# Mutating a minibinder against a Gemmatimonas four-helix bundle

The starting design was a 94-residue minibinder that laid its β-sheet across the helices of its target, a four-helix bundle protein from an unclassified Gemmatimonas. All structures and binding effects described here were computed, and none was measured.

Target sequence: MPTHRDLKVWQRSHDLAARIHDVTRGNPAATAPDLVSQIRRSAQSIPANIAEGRGLRTNPQFRRHLDIALGSAAETDAHLSVCLDRDLLSAKLVLDLRDELSTIQRMLVALKGSLPQR

Starting binder sequence: MSLKELKELFEKVLEALKDDLGEVTPEEVAEKFKELDPEIKVIDVKIKRLEGLVPFYMKIIDKNGKKYYAFAWFYYDEDEEKWKAGGFSIARVN

Structure prediction before any mutation:
């Protein structure tokens, strides 16, 4: 069975989590450490759950982890809104990150829908 | 109001609504908050349902004018046949 690394949605979410970690260094981390901790954790949860679900033996277990990945994506989007409202990240950067996150969400929905009922 | 107190209030609201998560409206969420704490304002409630997933977004203004962004999400566990909490966050906006 191919590994989670063969999934384009894993690759995109992994890169997104790394980008979010990178752009929250410096002033955001100094100014809002709790928010930065929350967005980093939710962003990392996306690829982690894709990978964990891919390794499980049943489609219901995989779908459950894809749901957790989808919820983590929604949580990351919510934190981006707070980052924008607090002027921690520029509007352009937030838009770019939300566009990528939206693409990841659509790919997760499609992946979830492609799984057999069992 | 402290973040701890706000988190506890939000948890009470979600517990009160847990059996209706598939059908609850933004207005019903705001009403439940008002029932439990009339001194806060809950605005911009959004519920963006996906199959098996219910995220809640809202802004909360406490009696002192402090603004918070609150987010919670639930997912449907097919094995247990019930909704389960996925995550919960509150962040101060101002």
């Amino acid at each position: 069975m191919p590994t989670h690394r063969d999934l384009k949605v894993w690759q995109r979410s992994h890169d997104l989590a790394a980008r979010i970690h990178d752009v929250t260094r410096g002033n955001p981390a100094a100014t809002a450490p709790d928010l930065v901790s929350q967005i980093r954790r939710s962003a990392q949860s996306i690829p982690a759950n894709i990978a964990e679900g891919r390794g499980l033996r049943t489609n219901p277990q995989f779908r459950r982890h894809l749901d957790i990945a989808l919820g983590s994506a929604a949580e990351t989007d919510a934190h981006l809104s707070v980052c924008l409202d607090r002027d921690l990240l520029s509007a352009k950067l937030v838009l770019d990150l939300r566009d990528e996150l939206s693409t990841i969400q659509r790919m997760l929905v499609a992946l979830k829908g492609s799984l057999p009922q069992r | 109001m402290s973040l701890k107190e706000l988190k506890e209030l939000f948890e009470k609201v979600l517990e009160a609504l847990k059996d209706d998560l598939g059908e609850v409206t933004p207005e019903e969420v705001a009403e439940k908050f008002k029932e439990l704490d009339p001194e806060i304002k809950v605005i911009d409630v959004k519920i963006k349902r996906l199959e098996g997933l219910v995220p809640f977004y809202m802004k909360i203004i406490d009696k002192n004018g402090k603004k918070y962004y609150a987010f919670a999400w639930f997912y449907y566990d097919e094995d247990e046949e019930k909704w389960k909490a996925g995550g919960f966050s509150i962040a101060r906006v101002n």

On the binder's second strand, L53, P55 and Y57 covered target L70, G71, A74 and A78. On the third, Y69, F71, W73 and Y75 formed an aromatic row along the same target helix, from V82 back to D67. On the fourth, S89 hydrogen-bonded to target E75. Each candidate was made from the running best, initially this design, and compared with it.

## W73F

With W73F, the modelled interaction became much stronger, and the candidate became the running best. Phenylalanine covered target I68 and G71, just as tryptophan had. Nearby, binder Y75 reached target I68, binder E78 met target P60, and binder D79 formed a salt bridge with target R64. Glycine leaves a shallow patch on a helix, and the smaller ring may have fitted it better, letting the neighboring loop settle.

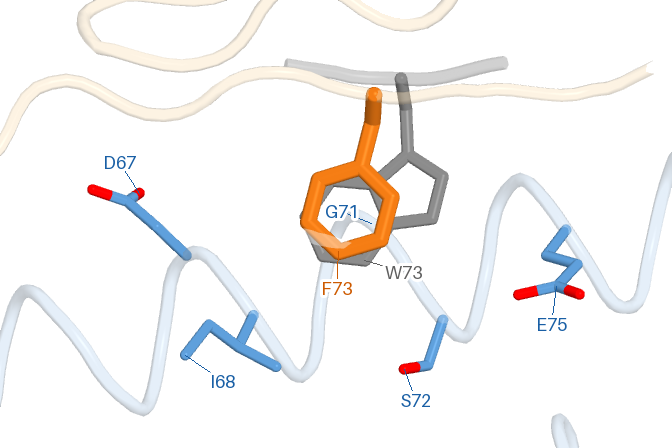
W73F beside target I68 and G71, with the old side chain in gray, the new one in orange and target residues in blue. In every panel, a dashed line is a polar contact in that particular model; the discussion ignores those that don't recur across predictions.

## L21F/Y68W/F73W

L21F/Y68W/F73W was expected to be a much weaker binder. Binder positions 21 and 68 made no lasting target contact before or after. The restored tryptophan touched target D67 as well as I68 and G71. Since this reversed the previous mutation, it was the likeliest cause, despite its added contact.

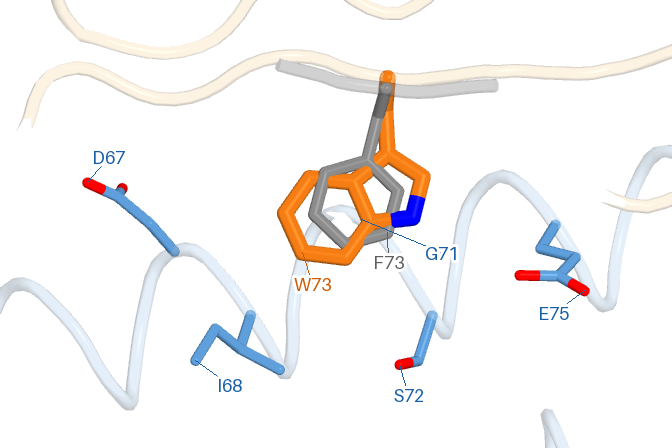
F73W with target D67, I68 and G71.

## F73V/V93R

F73V/V93R left predicted binding about the same and was not kept. Valine retained target G71 but lost I68, while the new loop arginine made a backbone hydrogen bond with target R86. The binder also shifted, pulling its Y75 off target R64 and I68 and pairing its K48 with target D77. Gains and losses may have cancelled.

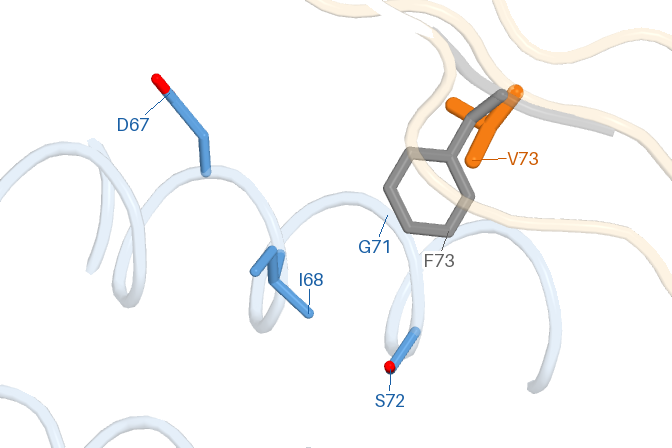
F73V near target I68 and G71.

## G52D/Y69R

The modelled interaction hardly changed with G52D/Y69R. Binder R69 kept the tyrosine's contact with target V82, hydrogen-bonded to S81 and formed a salt bridge with D85. Binder D52, in a loop, paired with target K112 but lay near the like-charged D67, and binder E51 lost its backbone bond to K112. Exposed salt bridges compete with water, which may have limited their value.

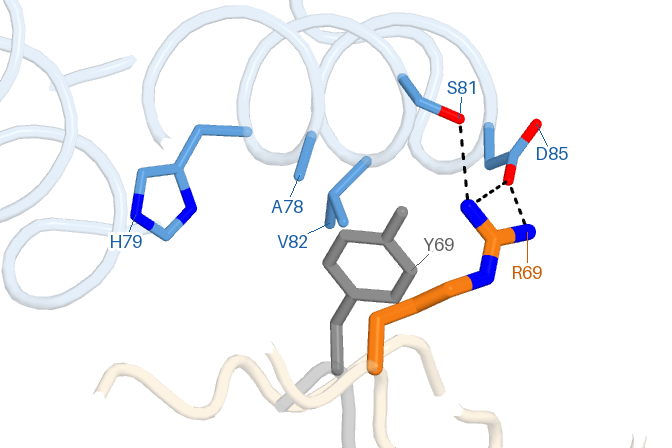
Y69R alongside target S81, V82 and D85.

## F71R/Y75D/A91S

F71R/Y75D/A91S made the modelled interaction far weaker, and the binder could not be placed reliably. Previously, binder F71 had rested against target A74 and E75, and binder Y75 against target R64 and I68. Replacing both rings with charges plausibly removed important packing, although no mutation was isolated.

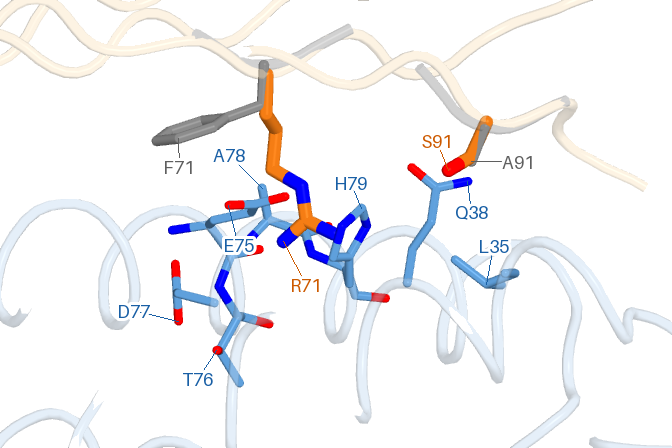
F71R and A91S laid onto the earlier design's pose, with target L35, Q38, E75 and A78.

## Y69W/A91V

Y69W/A91V was expected to bind about as well as the running best. Tryptophan lay against target V82 as tyrosine had, and valine on the fourth strand firmed up a marginal contact with target L35. The extra nonpolar bulk brought no evident benefit.

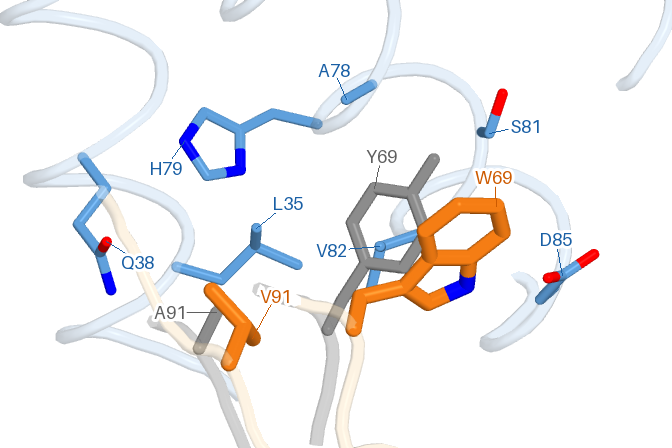
Y69W and A91V with target L35, Q38 and V82.

## V93L

V93L made no appreciable difference to predicted binding and was set aside. The valine, in the binder's terminal loop, had only grazed target V82 and R86. The longer leucine settled against V82, but this peripheral contact apparently added little by itself.

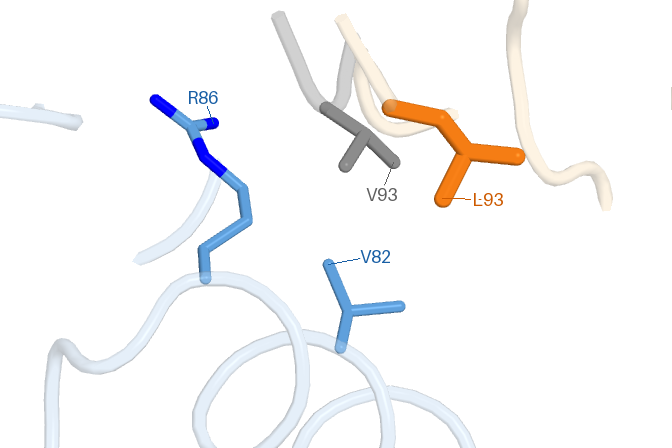
V93L next to target V82 and R86.

## G52S/F71N/S89L

A much weaker binder was predicted for G52S/F71N/S89L, whose position on the target was uncertain. Asparagine removed the ring over target A74 and E75, and leucine could not reproduce serine's hydrogen bond to E75. Either loss could have mattered, as could replacing the flexible loop glycine.

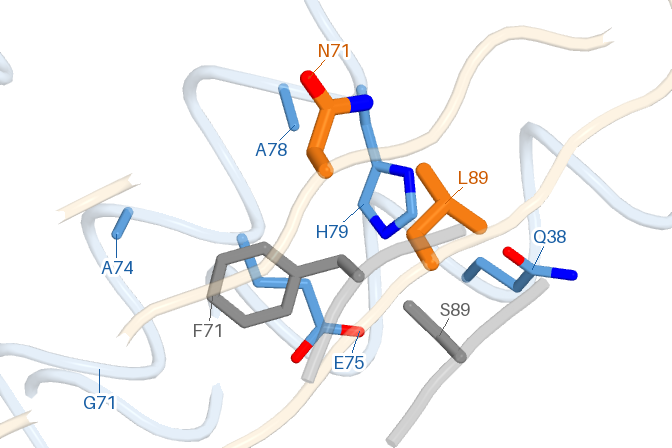
F71N and S89L near target Q38, A74 and E75.

## E51P/I90V/V93L

E51P/I90V/V93L was expected to be a stronger binder, and all three mutations were carried forward. Binder P51 and V90 preserved backbone hydrogen bonds to target K112 and Q38, respectively. Binder L93 met target V82, and binder S89 gained a hydrogen bond to Q38. Because V93L alone had been neutral, the gain probably needed at least one of the other mutations. Proline may have stiffened its loop in a suitable shape.

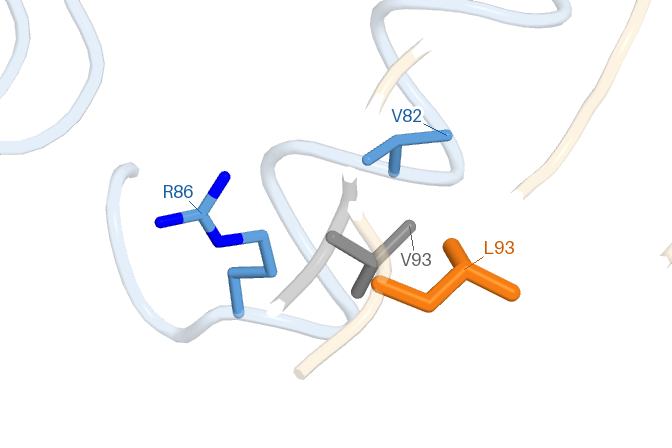
V93L with target V82 and R86.

## L3K/Y69T/Y75L

The modelled interaction weakened sharply with L3K/Y69T/Y75L. Lysine in the binder's first helix formed a salt bridge with target D34, but both ends of the aromatic row shrank. Binder T69 kept target V82 and lost A78, while binder L75 touched target D67 instead of R64 and I68. The salt bridge between binder D77 and target R64 also disappeared. These losses seem to have outweighed the new charge pair.

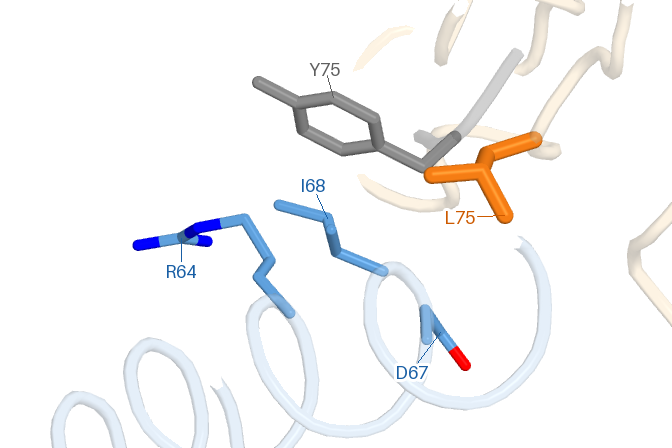
Y75L beside target R64, D67 and I68.

## F71T/S89M/R92K

For F71T/S89M/R92K, predicted binding was far weaker, and no dependable arrangement of the complex emerged. Binder S89 had hydrogen-bonded to target Q38, E75 and H79, a polar setting poorly suited to methionine. Threonine offered much less surface than binder F71, and binder R92 had made a backbone bond with target R86. Positions 71 and 89 again changed together, so their effects could not be separated.

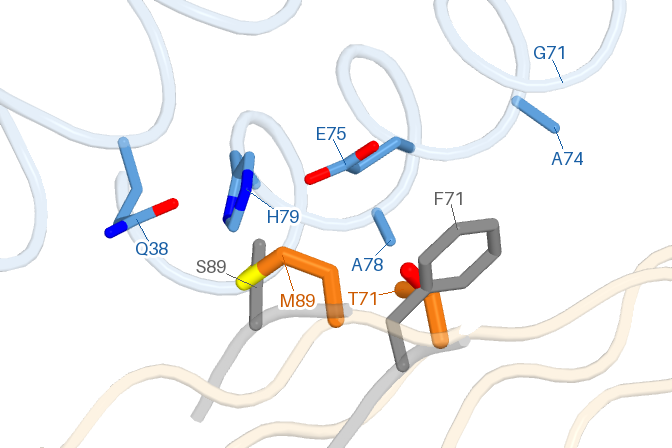
S89M and F71T with target Q38, A74, E75 and H79.

## F88L/A91S

F88L/A91S strengthened the modelled interaction and became the running best. Both mutations lay on the fourth strand. Alanine had only brushed target L35 and Q38, whereas serine hydrogen-bonded to Q38; binder L88 had no lasting target contact. Binder F71 gained target A78, although binder S89 lost its bonds to target Q38 and H79. The new hydroxyl is a plausible contributor, but leucine could have helped indirectly.

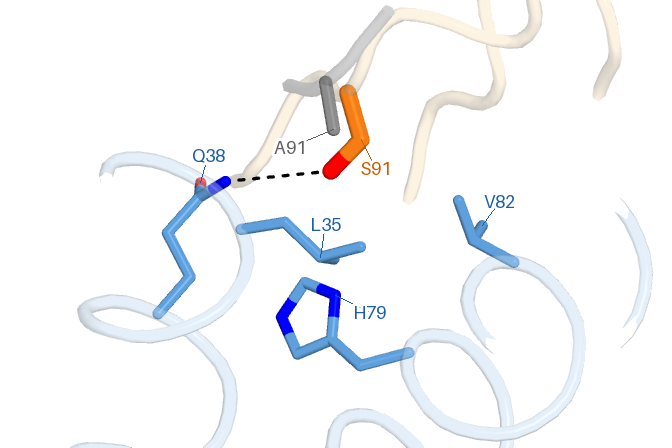
A91S near target L35 and Q38.

## K48E/M58V

Predicted binding stayed about level with K48E/M58V. Neither binder position, 48 in a loop or 58 on the second strand, engaged the target steadily before or after. Elsewhere, binder S89 regained target H79 while binder S91 lost target Q38, possibly an even trade.

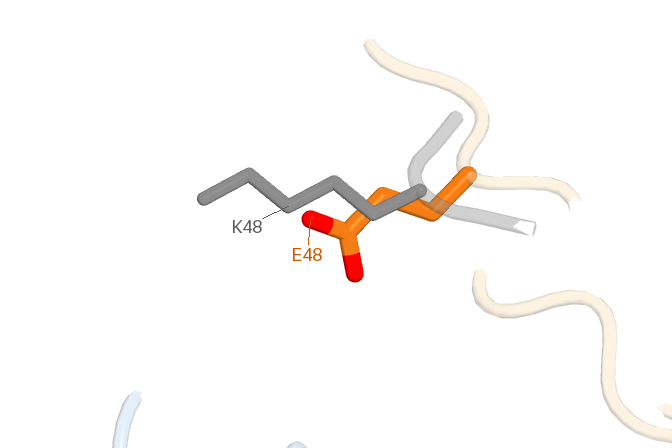
K48E, with no target residue close enough to be drawn.

## P38K/S89T/V90I

P38K/S89T/V90I was expected to bind much more weakly. Binder position 38 stayed clear of the target. Binder T89 kept the hydrogen bond to target E75 and pressed against Q38, while binder I90 lost the backbone bond to Q38. The binder shifted, giving up contacts at target K112, R64 and P60. Even modest extra bulk on this strand may have disturbed how the sheet sat.

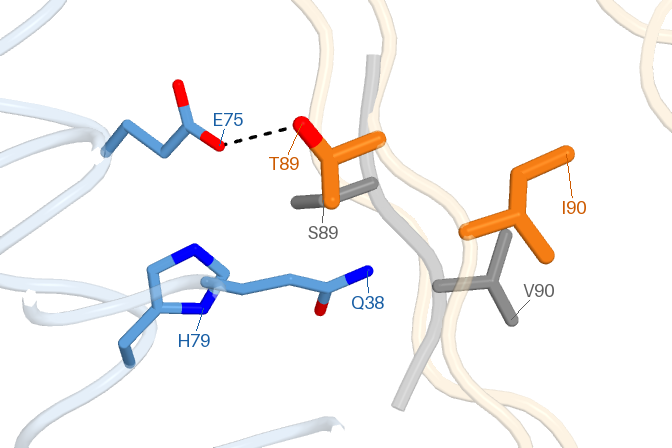
S89T and V90I beside target Q38, E75 and H79.

## L53I/D79N/L93M

The modelled interaction became weaker with L53I/D79N/L93M. Isoleucine kept target L70 but traded G71 for D67. Neutral asparagine lost the loop's salt bridge to target R64, and methionine left target V82, merely skimming D85 and R86. Each mutation gave up a contact, so any could have contributed.

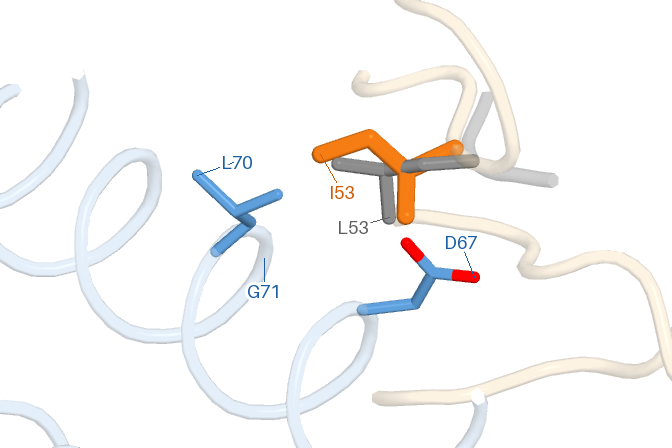
L53I with target D67, L70 and G71.

## M58V

On its own, M58V left the modelled interaction essentially unchanged and was not retained. Neither side chain held a target contact. Binder S89 again gained target H79 as binder S91 released target Q38, suggesting that these hydrogen bonds could rearrange at little cost.

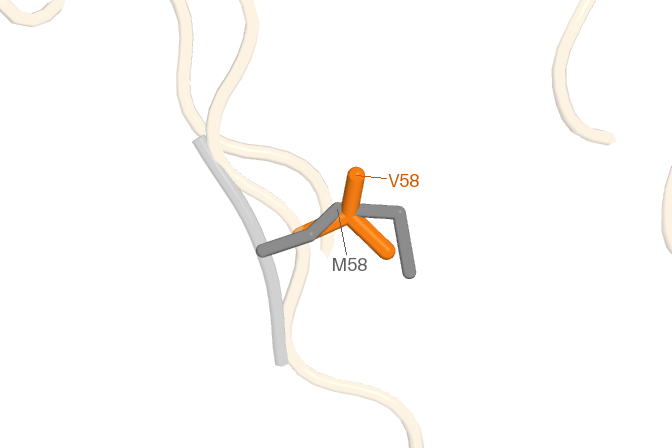
M58V, with no target residue near enough to show.

## K7A/F73H/Y75R

K7A/F73H/Y75R gave a much weaker modelled interaction. Alanine removed the first helix's faint contact with target Q38. Histidine kept target G71 but lost I68, and arginine moved from target R64 and I68 to D67. Binder D77 and E78 also let go of target R64 and P60. The more polar replacements probably suited the nonpolar I68 poorly, unsettling the adjacent loop.

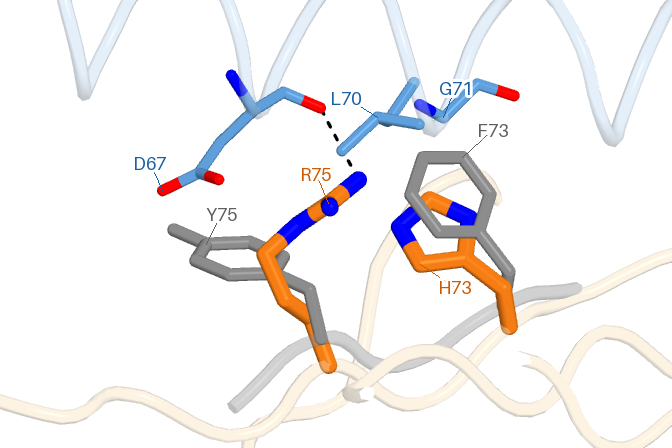
Y75R and F73H near target D67, L70 and G71, with the old binder laid onto the new pose.

## F71Y/F73H/Y75V

Expected binding fell steeply with F71Y/F73H/Y75V. Binder Y71 retained target A74, E75 and A78 and added a hydrogen bond to the backbone of target G71. However, binder H73 and V75 both lost target I68, and V75 also lost R64. Uncovering I68 is again a plausible explanation, though the earlier F73V/V93R candidate had tolerated it in a shifted pose.

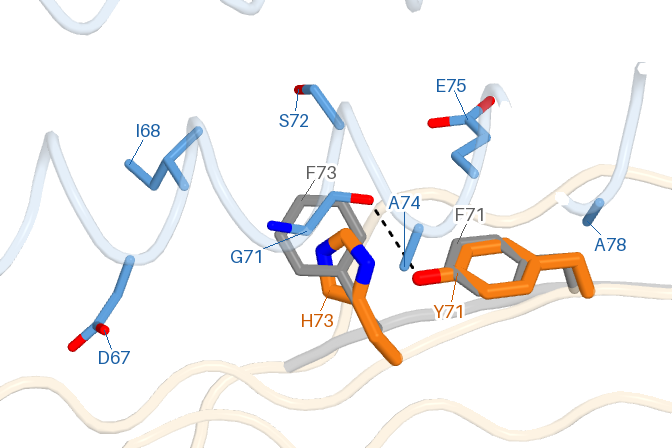
F71Y and F73H with target I68, G71, A74 and E75.

## Y69H

Y69H was expected to be neither a stronger nor a weaker binder, and the running best stood. Histidine held on to target V82 while losing A78. Together with the arginine and tryptophan candidates, this suggested that binder position 69 accepted varied side chains able to reach V82.

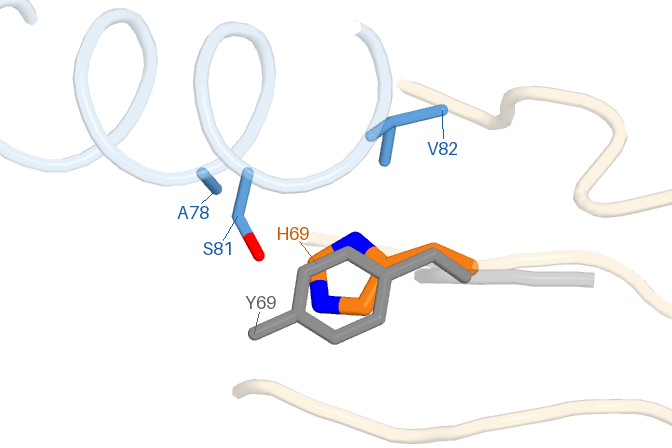
Y69H beside target A78, S81 and V82.

## The final design: E51P/W73F/F88L/I90V/A91S/V93L

The best design overall combined W73F, E51P/I90V/V93L and F88L/A91S, and was expected to be a much stronger binder than the starting design. Its interface was predicted with confidence.

Final binder sequence: MSLKELKELFEKVLEALKDDLGEVTPEEVAEKFKELDPEIKVIDVKIKRLPGLVPFYMKIIDKNGKKYYAFAFFYYDEDEEKWKAGGLSVSRLN

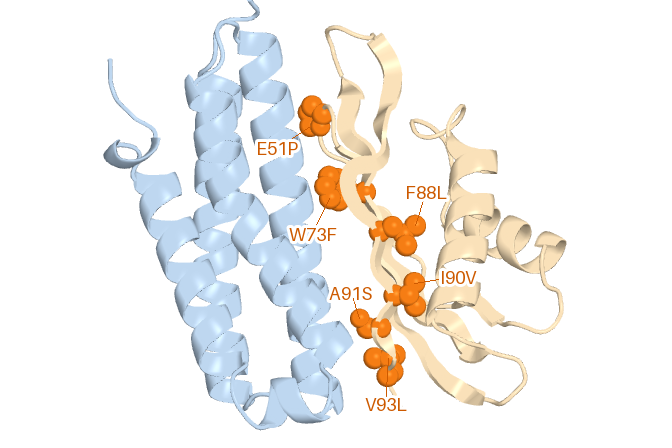
The whole final complex, with the target in pale blue, the binder in pale orange and side chains that differ from the start as orange spheres.

## What the predictions favored

The predictions favored a sheet presenting nonpolar side chains to the small target residues G71, A74 and A78 and their neighbors. Binder L53, Y57, F71, F73 and Y75 supplied that surface, and the clearest single preference was phenylalanine over tryptophan at 73. At one end, the acidic binder residues D77, E78 and D79 complemented target R63 and R64. Along the fourth strand, small hydroxyl side chains at 89 and 91 met target E75 and Q38, while binder V90 and P51 made backbone bonds with target Q38 and K112.

Binder positions 69 and 93, near target V82, appeared more permissive. The changes to avoid, judging from candidates with several mutations, were polar replacements for F71 or F73, loss of the ring at 75, and anything bulkier than serine at 89.